A lone phenylalanine stood out among the charged and aliphatic side chains of a mostly helical site. The target was the retrovirus-related Pol polyprotein from transposon TNT 1-94 of rosids, possibly a single domain of it, and the binder was a nanobody.

Target sequence: MKKKYQGTTRAKRQQLQLLRSEFETLRMKSGELVTDYFSQTMAIVNKMRIHDNKTEDVTIVEKILRSMTPKFNFVVCSIGKSNDIDELSIDELQSSLLIHEHKINKQGK

Starting nanobody: QVQLVESGGGLVQAEGSLRLSCLVSGDGDIDNPMGWYRQAPGKQREFVARITFFGTTRYADSVRGRFTISKDNSKKTLYLQMGSLQPEDTAVYYCRLSSSYPYWGQGTQVTVSS

A model of the two together, with the target as the first chain:
Amino acid sequence: MKKKYQGTTRAKRQQLQLLRSEFETLRMKSGELVTDYFSQTMAIVNKMRIHDNKTEDVTIVEKILRSMTPKFNFVVCSIGKSNDIDELSIDELQSSLLIHEHKINKQGK
Amino acid sequence: QVQLVESGGGLVQAEGSLRLSCLVSGDGDIDNPMGWYRQAPGKQREFVARITFFGTTRYADSVRGRFTISKDNSKKTLYLQMGSLQPEDTAVYYCRLSSSYPYWGQGTQVTVSS
Repeated sequence: MKKKYQGTTRAKRQQLQLLRSEFETLRMKSGELVTDYFSQTMAIVNKMRIHDNKTEDVTIVEKILRSMTPKFNFVVCSIGKSNDIDELSIDELQSSLLIHEHKINKQGK
Repeated sequence: QVQLVESGGGLVQAEGSLRLSCLVSGDGDIDNPMGWYRQAPGKQREFVARITFFGTTRYADSVRGRFTISKDNSKKTLYLQMGSLQPEDTAVYYCRLSSSYPYWGQGTQVTVSS
């Protein structure tokens, strides 16, 4: 009984540590779509939040911003230096990045 | 693994100044957003100031214009320069590092006497 409960608690803690590491290391890949990057990021976030609900939206927003590929540097700096970043929702961030992605893709490169 | 160690608190007279320091050690990454919170006796912990990865700062209204948050990446140290201190600023001040998990320091006591 005791070892079973300790093993389950240790397994949950180890899984959460792996998820946190995965969250911190996940970055948008060259050629990856914004929607695909957000889907991967939110899958990890949702798994972490099942374990504990400690990850704040502003933490997720800032992580996404610092993980964008260099093609997004202008919009990333514009959003990241805004006084309103703490009030920005994840959905609003995704919308802004999608608009910028469309502009980049329209310009041909 | 992440350790945050505050220092620089103490007793100071009203209108005085203090500078708090928070050393980030262990696996802590100072590039994560960081901030200062405070808790007076019998009150909830409240936001004081934060600085983002991009260097953007935000302050609680009660400290705007009097406090300045900054960091020195080479020293892995977050600072809070507190000026024009009033007795209402008396609290334990906590450093916070916002990664996938919110990390807190142990706190440093600031006491402002009239």

All structures and shifts in binding were computed, and none was checked by experiment. Numbering ran sequentially along each chain, not by an antibody scheme. Every swap was made in the nanobody, and each mutant was compared with the template, the best design up to that point.

## Mutant 1: position 53

F to P at position 53, in CDR2, gave a predicted loss. The ring had rested against target R66, and the mutant could not be placed reliably. Proline probably offered arginine too little surface, or distorted the loop.

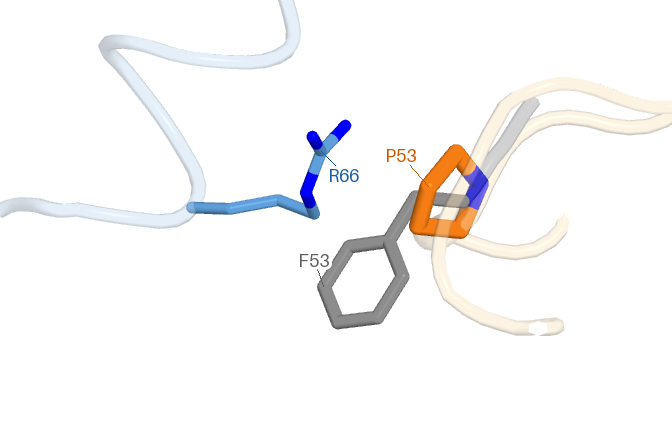
F to P at position 53 beside target R66, with the old side chain gray, the new one orange and target residues blue. The close-ups each come from a single predicted structure, whose polar contacts are dashed; the text counts only contacts that most of the models share.

## Mutant 2: position 54

With F to E at position 54, the nanobody ranked lower. This CDR2 phenylalanine had covered target L65, V76 and G80, a nonpolar patch likely to disfavor a carboxylate. The mutant's placement was uncertain.

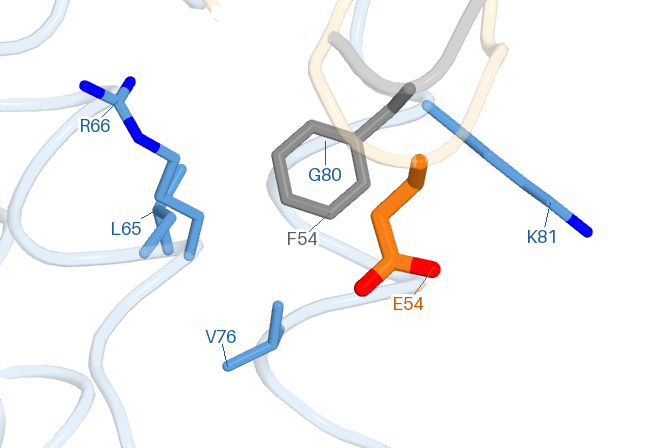
F to E at position 54, with target L65, V76 and G80.

## Mutant 3: position 50

R to D at position 50, also in CDR2, was predicted to impair binding. Arginine had formed salt bridges with target E62 and D86. No trustworthy complex emerged, but aspartate presumably turned attraction into repulsion.

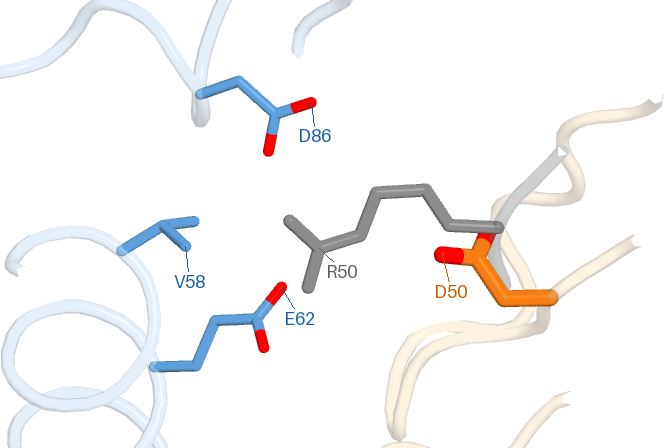
R to D at position 50, with target V58, E62 and D86.

## Mutant 4: position 101

The swap of Y to D at position 101, in CDR3, ranked lower. Tyrosine had lain against target R20 and K54, and the mutant's orientation was unresolved. A complementary charge apparently could not replace the ring.

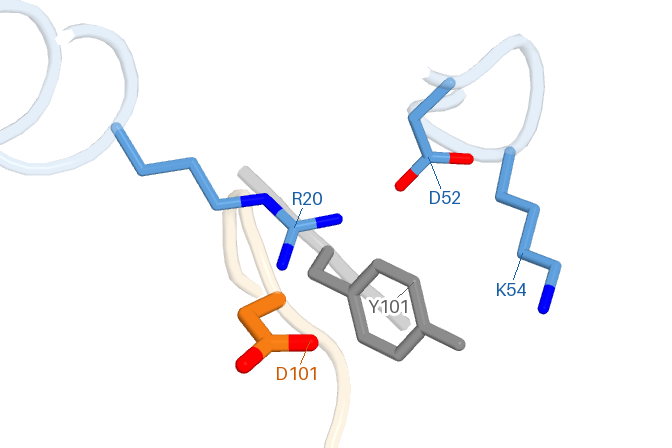
Y to D at position 101, with target R20, D52 and K54.

## Mutant 5: position 102

P to Y at position 102 brought a predicted loss. The proline had touched target K54 and may have helped shape CDR3, though the mutant's model was too uncertain to show a cause.

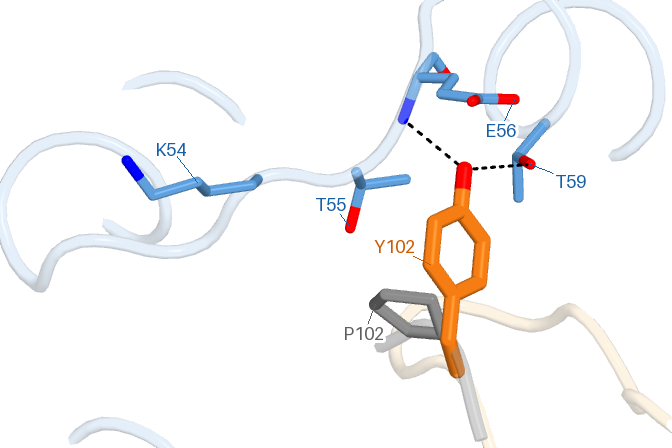
P to Y at position 102, with target K54, T55 and E56.

## Mutant 6: position 56

T to K at position 56, in CDR2, produced a predicted gain and became the template. Lysine kept the hydrogen bond to the backbone of target K81 and also lay against that residue, so its length may have helped.

Elsewhere, binder D31 took over from N32 in bonding to target R66, and binder P33 met target T59. Binder R50 lost its salt bridge to target E62, and binder S100 its backbone bond to target E24.

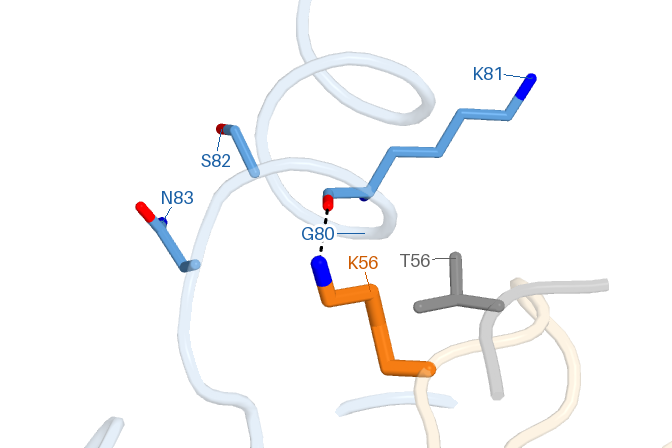
T to K at position 56, with target G80, K81 and N83.

## Mutant 7: position 101

On the new template, Y to D at position 101 gave a large predicted loss. Tyrosine had still leaned on target R20, and aspartate again left no dependable arrangement, suggesting that the ring mattered in both backgrounds.

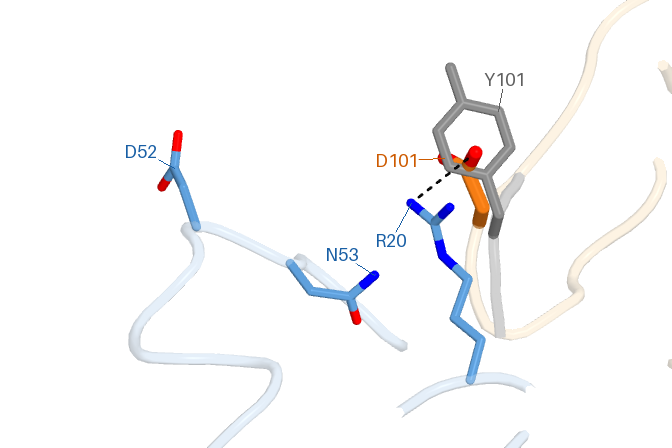
Y to D at position 101, with target R20, D52 and N53.

## Mutant 8: position 99

The mutant carrying S to I at position 99, in CDR3, was predicted to bind far more weakly. Serine had only grazed target T55 and T59, which explained little. The mutant could not be positioned reliably, perhaps because a branched side chain crowded the loop.

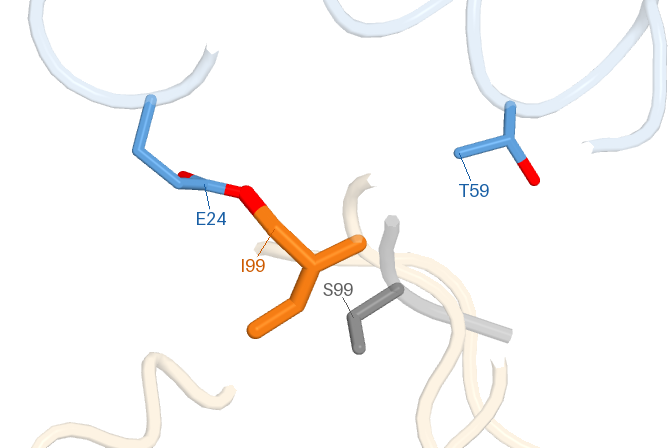
S to I at position 99, with target E24 and T59.

## Mutant 9: position 101

Y to L at position 101 ranked far lower. No convincing complex formed, and nonpolar bulk seemed a poor substitute for tyrosine's flat face against target R20.

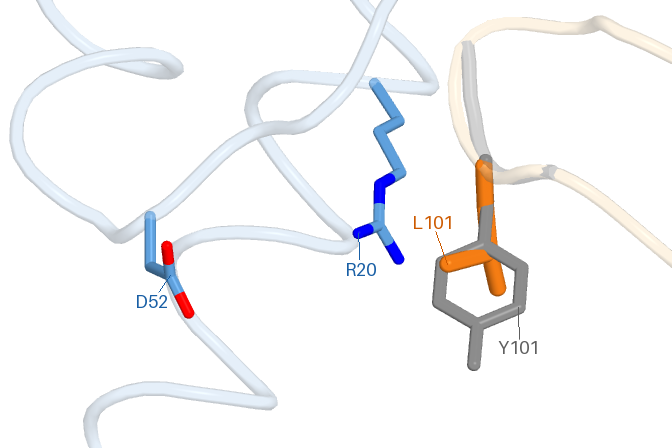
Y to L at position 101, with target R20 and D52.

## Mutant 10: positions 50, 58 and 100

Together, R to H at position 50, R to Q at position 58 and S to E at position 100 caused a large predicted loss. Both CDR2 arginines had paired with target D86, while the CDR3 serine had bonded to target E24 and T55. Weakened charge pairing or repulsion from E24 was plausible, but the geometry was uncertain and no swap was isolated.

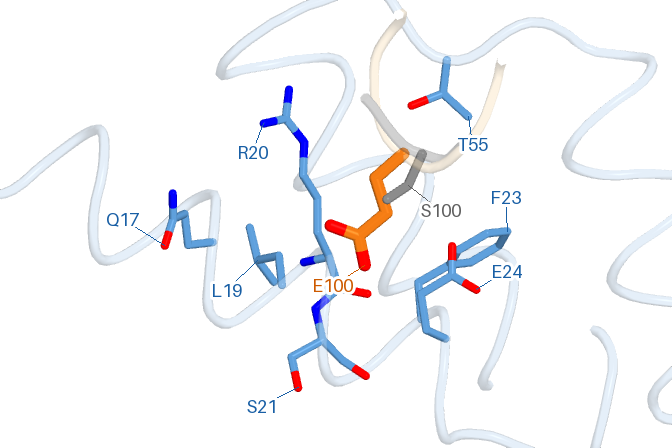
S to E at position 100, laid onto the earlier design's pose, with target R20, F23, E24 and T55.

## Mutant 11: position 101

Y to F at position 101 was predicted to impair binding. The ring stayed against target R20, while binder N32 and S100 regained their bonds to target R66 and E24. These contacts did not explain the loss, although the comparison suggested a role for the hydroxyl.

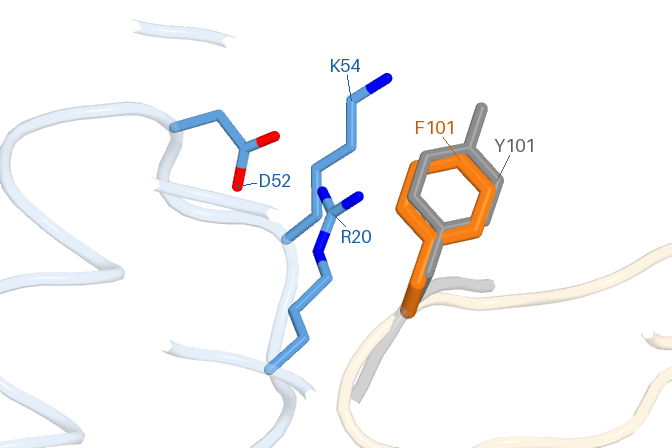
Y to F at position 101, with target R20, D52 and K54.

## Mutant 12: position 100

After S to G at position 100, the design ranked far lower. Serine had touched target R20 and F23 and bonded to E24 and T55. Glycine yielded no credible placement, probably because it emptied that space and loosened the loop.

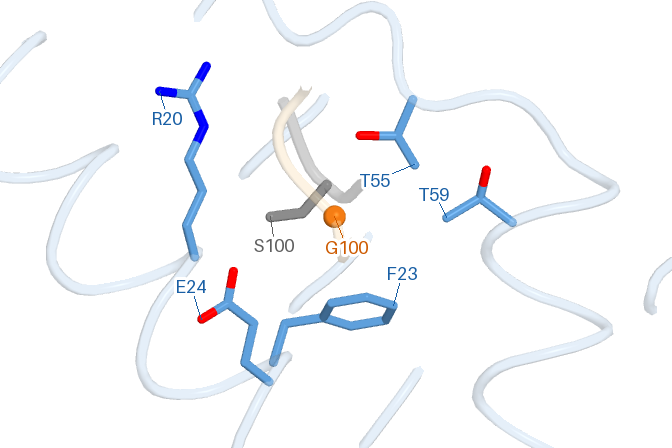
S to G at position 100, with target R20, F23, E24 and T55.

## Mutant 13: position 53

F to Y at position 53 was predicted to improve binding and was carried forward. Both residues rested on target R66 and bonded through their backbone to target E62. The contacts left the gain unexplained, though a more polar ring may have suited these charged neighbors.

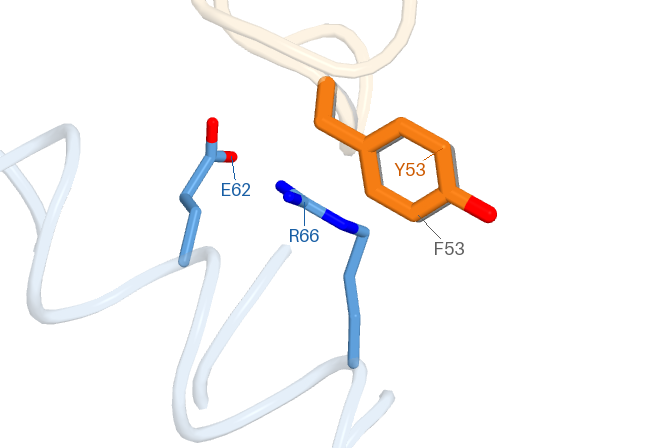
F to Y at position 53, with target E62 and R66.

## Mutant 14: positions 32, 58 and 98

N to F at position 32, R to K at position 58 and S to A at position 98 jointly ranked higher, and all entered the template. In CDR1, asparagine had only brushed target T59 and R66, whereas phenylalanine nestled against F23, E24, T59 and K63. Lysine kept little of arginine's contact with target D86. In CDR3, alanine dropped a hydrogen bond to target E56 but retained the backbone bond to T59.

Binder S100 also gained contacts with target E24 and N53, and binder P102 left target K54. Burial of the new ring was a plausible cause, but no swap was tested alone.

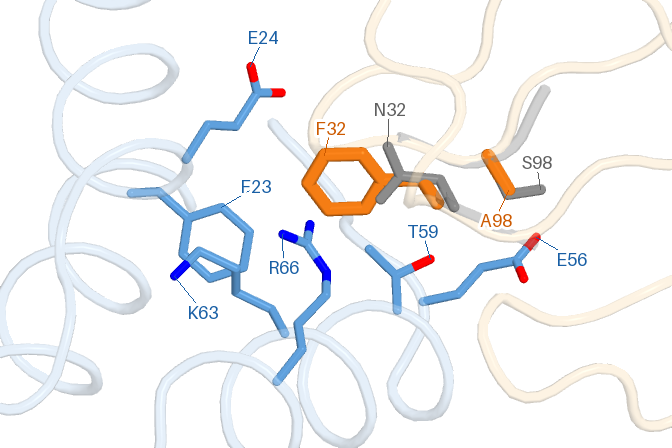
N to F at position 32 and S to A at position 98, with target F23, E56, T59 and K63.

## Mutant 15: positions 31, 52 and 101

Combining D to E at position 31, T to V at position 52 and Y to P at position 101 led to a large predicted loss. The aspartate's backbone had bonded to target R66, the threonine to E62, and the tyrosine had covered R20. Removing the threonine hydroxyl or the ring could have hurt, but the unresolved complex did not separate the swaps.

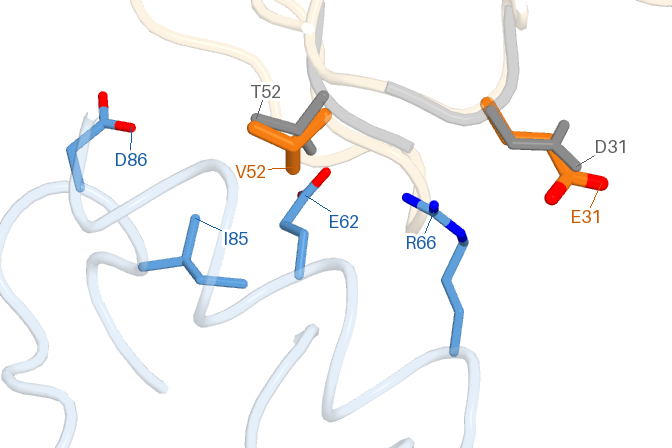
T to V at position 52 and D to E at position 31, with target E62 and R66.

## Mutant 16: position 100

With S to L at position 100, the nanobody was predicted to bind far more tightly, and the swap was kept. Leucine gave up serine's contacts with target R20, E24 and N53, retained the backbone bond to T55, and settled among F23, V45 and M48. It apparently filled a hydrophobic pocket that serine and glycine were too small to occupy.

Binder D29 gained a salt bridge to target R66, and binder R50 to target E56. Binder T52, F54 and K56 lost some packing against target E62, V76 and K81, respectively.

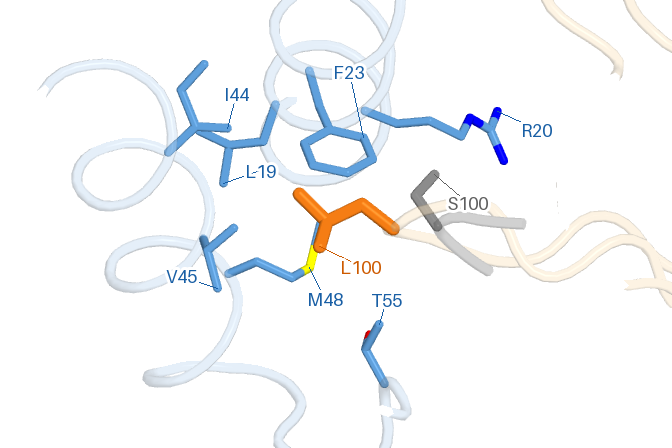
S to L at position 100, with target F23, V45, M48 and T55.

## The final design

Mutant 16 was the best overall and ranked far higher than the start, with a confidently modelled interface. It carried F32, Y53, K56, K58, A98 and L100.

Final nanobody: QVQLVESGGGLVQAEGSLRLSCLVSGDGDIDFPMGWYRQAPGKQREFVARITYFGKTKYADSVRGRFTISKDNSKKTLYLQMGSLQPEDTAVYYCRLASLYPYWGQGTQVTVSS

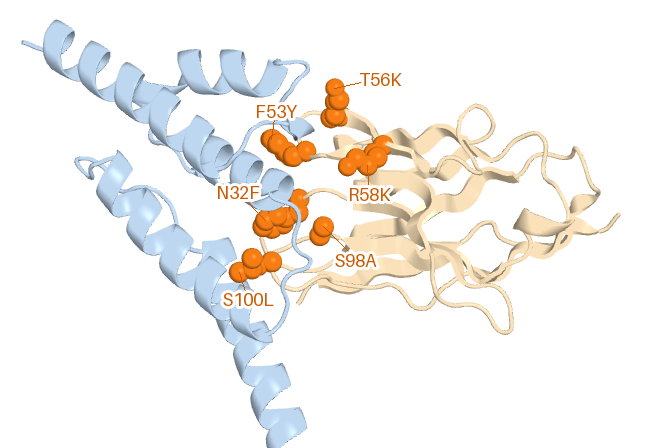
The final complex, with the target pale blue, the binder pale orange and side chains that differ from the start as orange spheres.

## What the target wanted

The predictions favored hydrophobic anchors surrounded by complementary charges. Leucine at binder position 100 suited the pocket of target F23, V45 and M48, and phenylalanine at 54 covered target L65, G80 and I85. Phenylalanine at 32 also reached target F23, although its benefit was never isolated. Tyrosine was preferred at 53 and 101, against target R66 and R20.

Among the charges, binder R50 paired with target E56 and D86, binder K58 with target E56, and binder D29 with target R66. Lysine was favored over threonine at 56, ending up beside target N83 and D86.

The predictions argued against acids at binder positions 50 and 54, proline at 53, isoleucine at 99, glycine at 100 and tyrosine at 102. They also disfavored every replacement tried for Y101, even phenylalanine.